The surface that this minibinder covered on Killer suppression protein HigA, from Planctomycetia, consisted of a stretch of helix with acidic side chains and the mostly loop region after it, where polar residues mix with hydrophobic ones. All structures and outcomes below were computed, so every statement about binding is a prediction with no measurement behind it.

The target sequence: MLIGYASTKLEKVCTKRKETLKALSQESAEVLPRRLEDLEAFNNLGQIPIRQTPLHFHPLREDRSGEYVIKLKGGDGIVFRPTGDFETSEDGAPILASVTKIEVVLVGNYHSND

The starting design, 69 residues long: MTIVEMILETIRQQPNASPELVEEAERLLKEIEANRGNTELINRQLSLIEGLPKKARRAVRILLEAFSQ

Folding the sequences together gives this model.
């Protein structure tokens, strides 16, 4: 998938080791590049099993409804949302197999929504 | 879709995946599914697809981790 970032700050945190280490624990900072590479390895979100792999890919609820997460370490995650042209079901939920572009919206502790 | 089906679909989408490769991958995936946690079988599957593109190999590795325990 193609990965975008909601802000320049998030892009720096995700792509520059020095910024990653400032923003995250060492454990999460070490795994972050690999998790982004893991997301890039899939063509669309429909190819990623819900919860069944160490990514623990799953939808978020409540105030982060419409956002998704994969795990880092210690309760940290990469929170992202579908972007680009994608299809929606009758109830407005994204059809994950149609989602080929995503945007990172938060990296770090997200537990208030899960 | 099952994880086995997701793996096979990933392999089938590759232009250099022969029908023989797909058949062998399916046979080995049935053994992997029947013998969860067997790292030798998982590693054999990864060796089988070593000739596929880097992204496809990575996607299959992630999917196979569902069978690690």
């Amino acid at each position: 998938m193609l990965i975008g970032y909601a802000s320049t700050k998030l892009e720096k945190v995700c792509t520059k080791r020095k910024e990653t280490l400032k923003a995250l624990s060492q454990e999460s900072a070490e795994v972050l590049p690999r998790r982004l590479e893991d997301l890039e390895a899939f063509n669309n979100l429909g190819q990623i099993p819900i919860r069944q792999t160490p990514l623990h890919f799953h939808p978020l609820r409540e105030d982060r409804s419409g956002e998704y997460v994969i795990k880092l370490k210690g309760g940290d995650g990469i929170v992202f949302r579908p972007t680009g042209d994608f299809e929606t079901s009758e109830d407005g939920a994204p059809i994950l197999a149609s989602v080929t572009k995503i945007e990172v919206v938060l990296v770090g502790n997200y537990h208030s929504n899960d | 879709m099952t994880i086995v089906e997701m793996i096979l679909e990933t392999i089938r989408q590759q232009p250099n995946a022969s029908p023989e490769l797909v058949e062998e991958a399916e046979r080995l995936l049935k053994e992997i599914e029947a013998n969860r946690g067997n790292t030798e079988l998982i590693n054999r599957q990864l060796s089988l697809i070593e000739g596929l593109p880097k992204k496809a190999r990575r996607a299959v590795r992630i999917l196979l981790e569902a069978f690690s325990q």

Helix 4 of the binder supplied most of the starting contacts, running from target Arg34, Glu37 and Asp38 across Ala41 and Phe42 to Pro49, Thr53, Pro54 and Leu55. Helix 1 met target Pro49 and Gln52. Each variant was compared with the parent sequence, meaning the best design up to that point.

The first variant, K55R, changed a helix 4 lysine that packed against target Ala41. The predicted verdict was a large loss. No reliable bound structure emerged, although the positive charge had been kept. Arginine's broad guanidinium group may have fitted less well than the slimmer lysine.

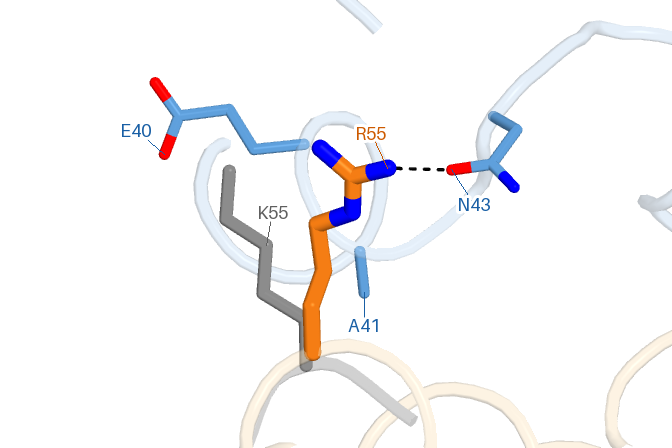
K55R near target Glu40, Ala41 and Asn43, with the old side chain gray, the new one orange and target residues blue. These views use one predicted model apiece and draw its polar contacts as dashes; the description keeps to bonds found in a majority of the models.

E65V/A66N altered the end of helix 4, where Glu65 lay against target Pro54 and Ala66 grazed Gln52 and Thr53. This variant was predicted to bind much less strongly, and it could not be placed with confidence. Valine and asparagine both favor helices less than the residues they replaced, but either substitution could have been responsible.

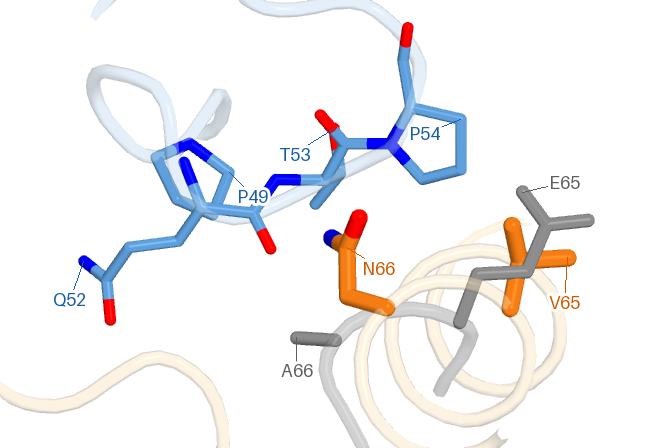
E65V/A66N laid onto the earlier pose, beside target Gln52, Thr53 and Pro54.

In Q13M/I62Y, the helix 1 glutamine had only brushed target Asn43 and Gln47, whereas the helix 4 isoleucine had packed against Asp38, Phe42, Thr53 and Leu55. Given this pair, the binder was expected to bind far worse. Its position on the target became uncertain. A tyrosine ring may have crowded the isoleucine's site, though the methionine's share was unknown.

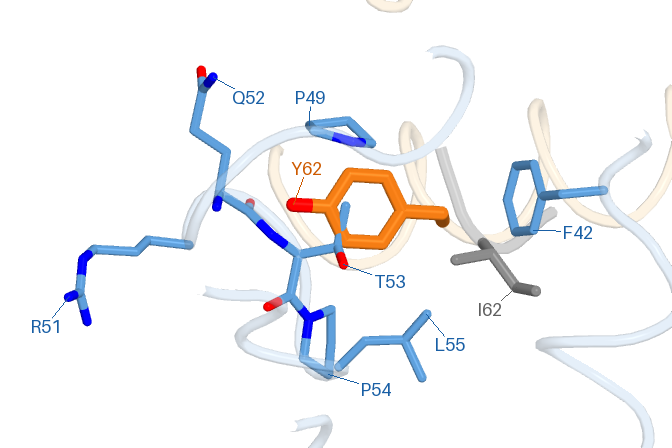
I62Y laid onto the earlier pose, among target Phe42, Thr53, Pro54 and Leu55.

L63N replaced a helix 4 leucine that rested on target Phe42 and Pro49. The verdict was a predicted gain, and the variant became the parent sequence. Asn63 kept both contacts and added a hydrogen bond to the backbone of target Gln47. Asparagine is close to leucine in size, so it plausibly filled the same space while satisfying a polar group that leucine could not.

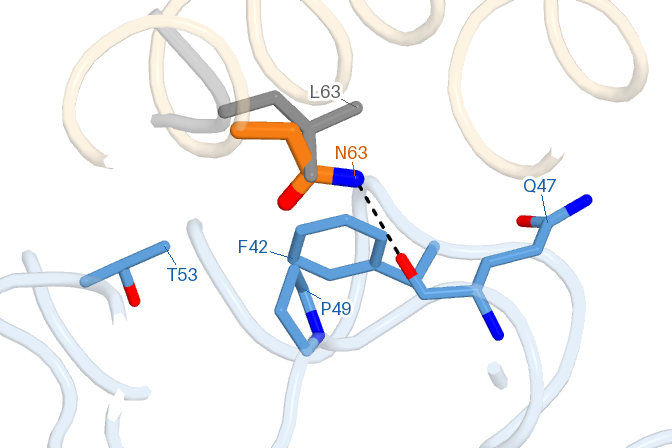
L63N with target Phe42, Gln47, Pro49 and Thr53.

R36P changed a binder loop residue that had no steady contact with the target. The variant was predicted to bind more strongly, and it was carried forward. Pro36 also stayed clear of the interface, but binder Met6 gained packing against target Ile48. Proline restricts the backbone and may have steadied the loop and adjoining helices, although the contacts alone did not establish a cause.

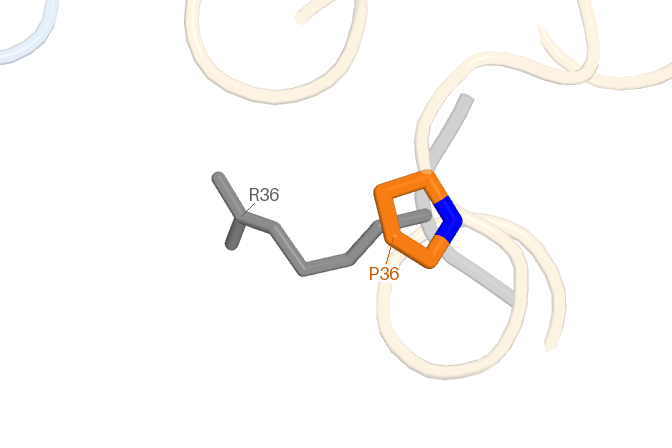
R36P, with no target residue close enough to be drawn.

E9L/E65Y replaced two glutamates: Glu9 in helix 1, which lightly touched target Asn44 and Gln47, and Glu65, which packed on Pro54. With these substitutions, binding was expected to be far weaker. The prediction gave no dependable complex. Leucine may have suited its polar neighbors poorly, or tyrosine may have been too bulky; the pair could not separate these possibilities.

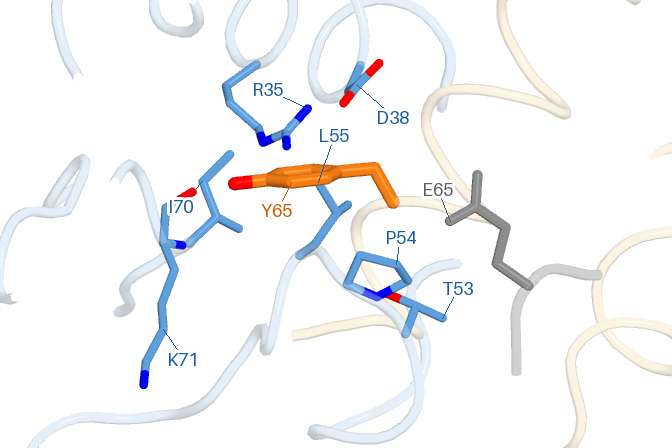
E65Y laid onto the earlier pose, near target Asp38, Thr53, Pro54 and Leu55.

M6F exchanged the helix 1 methionine, by then lying along target Gln47, Ile48 and Pro49, for an aromatic residue. The computed result was a large loss, with no trustworthy binding geometry. Both side chains are hydrophobic, so shape was the likelier issue: methionine can bend along a surface in ways that a rigid ring cannot.

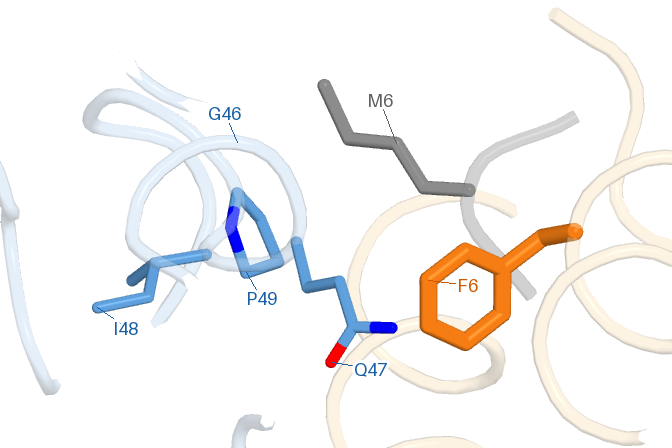
M6F beside target Gln47, Ile48 and Pro49.

E9D/T10V changed neighbors in helix 1. Glu9 made only glancing contact with target Asn44 and Gln47, and Thr10 with Gln47. This variant was predicted to bind more tightly, and it became the parent sequence. Asp9 hydrogen-bonded to Gln47, and Val10 packed against the same residue. Binder Gln13 gave up the hydrogen bonds it had made in the parent to target Asn43 and Gln47, and packed on Asn43 instead. The shorter acid and the nonpolar valine appeared to suit a glutamine, with its polar tip and aliphatic stem, but neither could be credited alone.

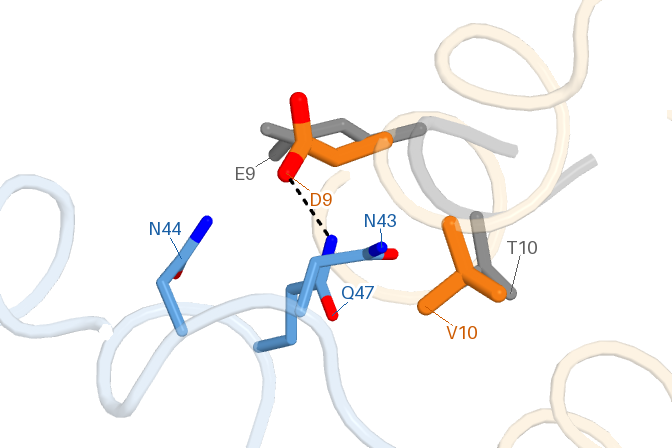
E9D/T10V with target Asn43, Asn44 and Gln47.

I3K/M6I acted earlier in helix 1, where Ile3 covered target Pro49 and Gln52 and Met6 covered Gln47, Ile48 and Pro49. A binder given both was expected to bind much worse. Lys3 made no lasting contact, and Ile6 reached only Gln47. Helix 4 was affected too: Ile62 picked up target Pro49 but lost Leu55, Asn63 lost Phe42, and Glu65 lost Pro54. Removing helix 1's hydrophobic cover from Pro49 seemed to have shifted the whole interface.

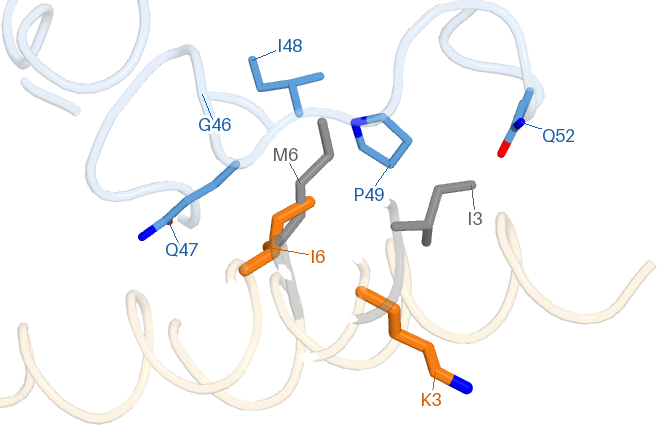
I3K/M6I near target Gln47, Ile48, Pro49 and Gln52.

In Q13H/I62V, the original side chains packed on target Asn43 (Gln13) and on Asp38, Phe42 and Leu55 (Ile62). The verdict was a steep predicted loss, and the docking was unresolved. Valine is one carbon smaller than isoleucine and may have left a gap, but histidine could also have contributed.

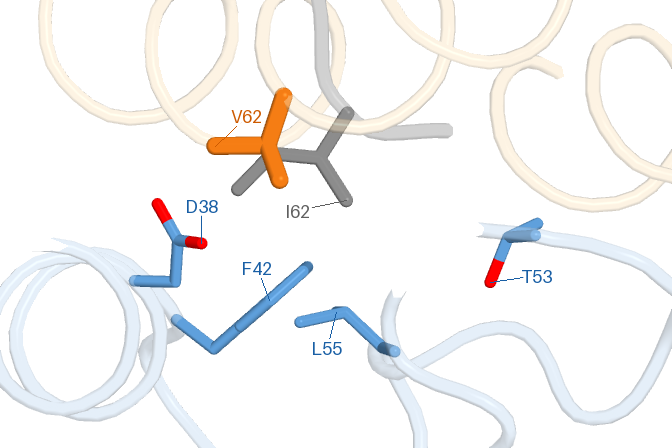
I62V among target Asp38, Phe42, Thr53 and Leu55.

R58Y replaced a helix 4 arginine that formed salt bridges with target Glu37 and Asp38, packed against both and against Ala41, and hydrogen-bonded to the backbone of Arg34. The variant was predicted to bind far less strongly. No convincing complex was found. Tyrosine has no positive charge to offer the acids, which most likely explained the result.

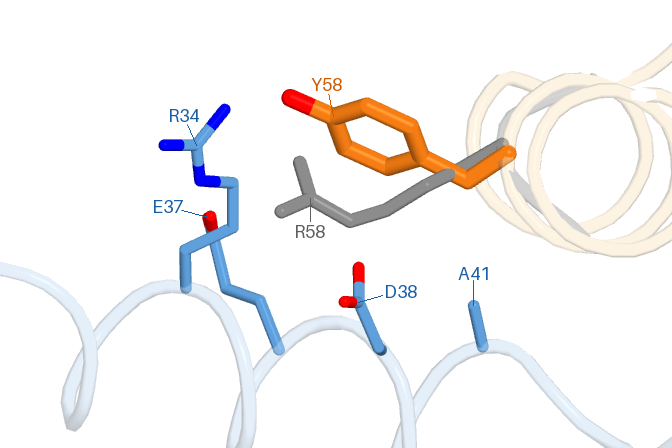
R58Y with target Arg34, Glu37, Asp38 and Ala41.

K55N returned to the lysine resting on target Ala41. With asparagine there, the binder was expected to bind far worse, and its placement was again unreliable. Asparagine lacks both the charge and the long aliphatic stem. Since arginine had also fared badly, charge alone seemed insufficient, and lysine's slender reach probably mattered.

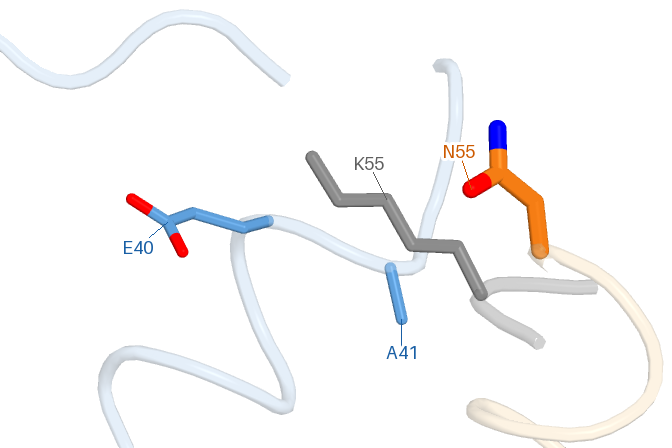
K55N beside target Glu40 and Ala41.

I62A changed only the isoleucine seated against target Asp38, Phe42 and Leu55. The prediction was a large loss, without a well-defined bound arrangement. A methyl group presumably could not fill the space between Phe42 and Leu55. With no second substitution involved, this was direct evidence that the modelled interface depended on Ile62.

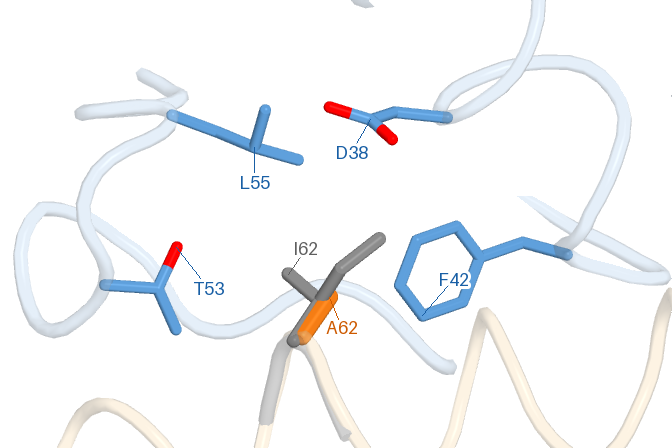
I62A laid onto the earlier pose, among target Asp38, Phe42, Thr53 and Leu55.

M1H altered the binder's first residue, which lay outside the helix and just skimmed target Gly46. This variant's predicted binding was much weaker. His1 had no consistent contact. Binder Ile3 lost target Pro49 and Gln52, Met6 lost Pro49, and Ile62 and Ala66 packed on that proline instead. Helix 1 had apparently slipped, though the contacts did not explain why so peripheral a change should move it.

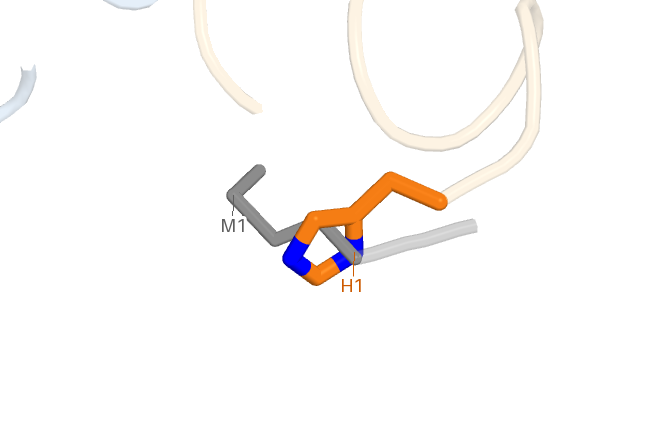
M1H with the old binder laid onto the new pose and no target residue near enough to be drawn.

N63R replaced the asparagine that packed on target Phe42 and Pro49 and bonded to the Gln47 backbone. Given arginine, the binder was expected to bind far less well. The variant had no credible docked position. Arginine can also donate hydrogen bonds, but it was probably too long, and too costly to bury, in a site that had accommodated leucine and asparagine.

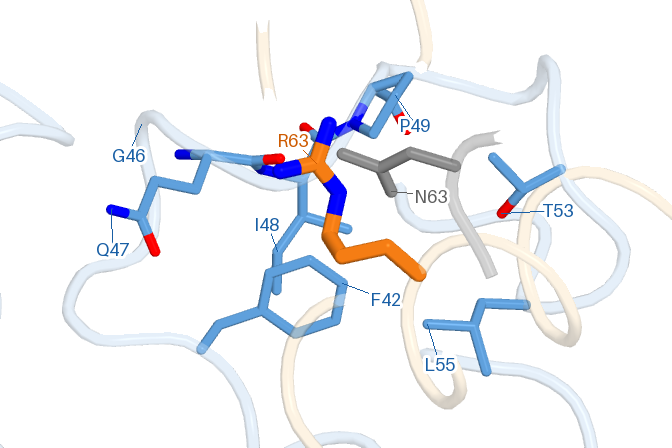
N63R laid onto the earlier pose, near target Phe42, Gln47, Ile48 and Pro49.

I62A/A66K combined substitutions at Ile62, against target Asp38, Phe42 and Leu55, and at Ala66, which by then packed on Gln52. The computed verdict was a heavy loss, and the complex remained uncertain. I62A alone had done the same, so the pair showed only that lysine did not rescue it.

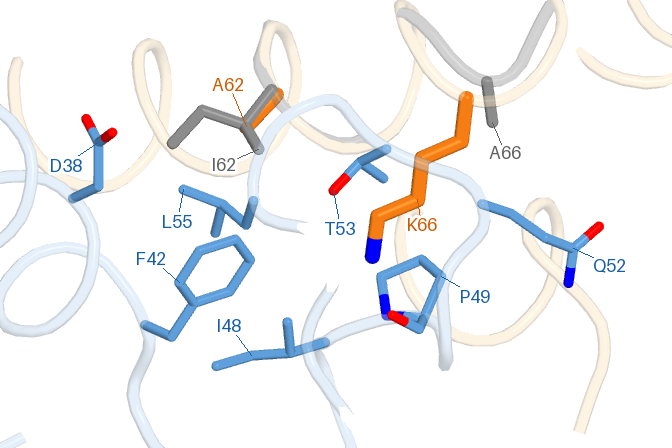
I62A/A66K laid onto the earlier pose, with target Asp38, Phe42, Gln52 and Leu55.

Q13Y/I62K again changed the glutamine on target Asn43 and the isoleucine on Asp38, Phe42 and Leu55. The variant was predicted to bind far more weakly, and no binding mode stood out as reliable. Although Asp38 was nearby, lysine may have brought a charge into a largely hydrophobic site. The tyrosine's effect could not be separated.

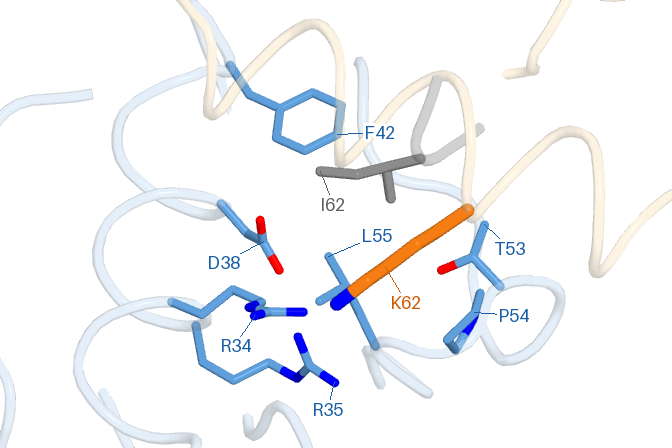
I62K laid onto the earlier pose, among target Asp38, Phe42, Thr53 and Leu55.

A66S added a hydroxyl group to the alanine packed against target Gln52. With this substitution, the binder was expected to bind much worse. It could not be docked with confidence. Serine is more polar and less helix-forming than alanine, though the contacts offered little explanation for an effect this large.

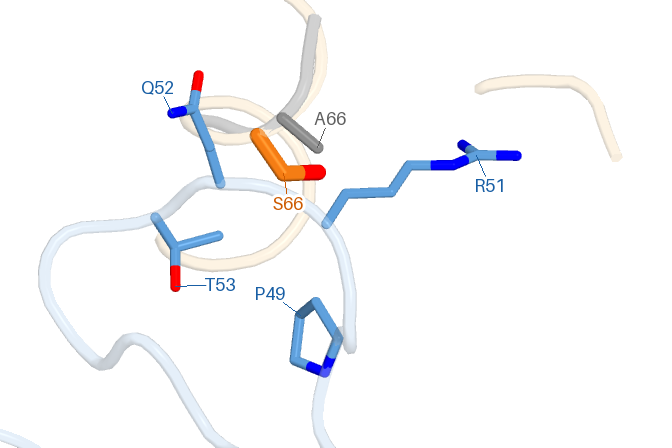
A66S near target Pro49, Gln52 and Thr53.

The best design overall therefore carried E9D/T10V/R36P/L63N. It was predicted to bind far better than the starting design, with a confidently modelled interface.

Its sequence: MTIVEMILDVIRQQPNASPELVEEAERLLKEIEANPGNTELINRQLSLIEGLPKKARRAVRINLEAFSQ

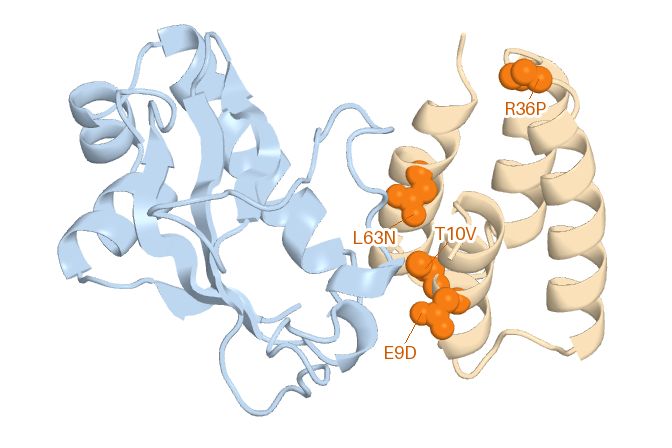
The final complex, with the target pale blue, the binder pale orange and the side chains that differ from the start as orange spheres.

On helix 4, the predictions favored a long, positively charged arginine at binder position 58 for target Glu37 and Asp38, and isoleucine at 62 for Phe42 and Leu55. Position 63 did best with a compact amide that could pack on Phe42 and Pro49 while bonding to the Gln47 backbone. Lys55 and Ala59 covered target Ala41, Glu65 met Pro54, and the small Ala66 sat against Gln52. On helix 1, the predictions favored hydrophobic Ile3 and flexible Met6 over target Pro49, with Asp9 and Val10 together engaging Gln47 and Gln13 resting on Asn43. Away from the interface, they preferred proline at loop position 36.

The changes to avoid, by the same predictions, were trimming Ile62 to alanine, putting an aromatic ring at 6 or 58, lengthening 63 to arginine, and making even the modest-looking substitutions K55R, K55N, A66S or M1H. Other replacements at 3, 6, 9, 13, 62, 65 and 66 lost only in pairs, so their individual costs remained uncertain. Overall, the modelled surface favored closely fitted hydrophobic packing around target Phe42 and Pro49, a positive charge at the acidic helix, and short polar side chains directed toward Gln47.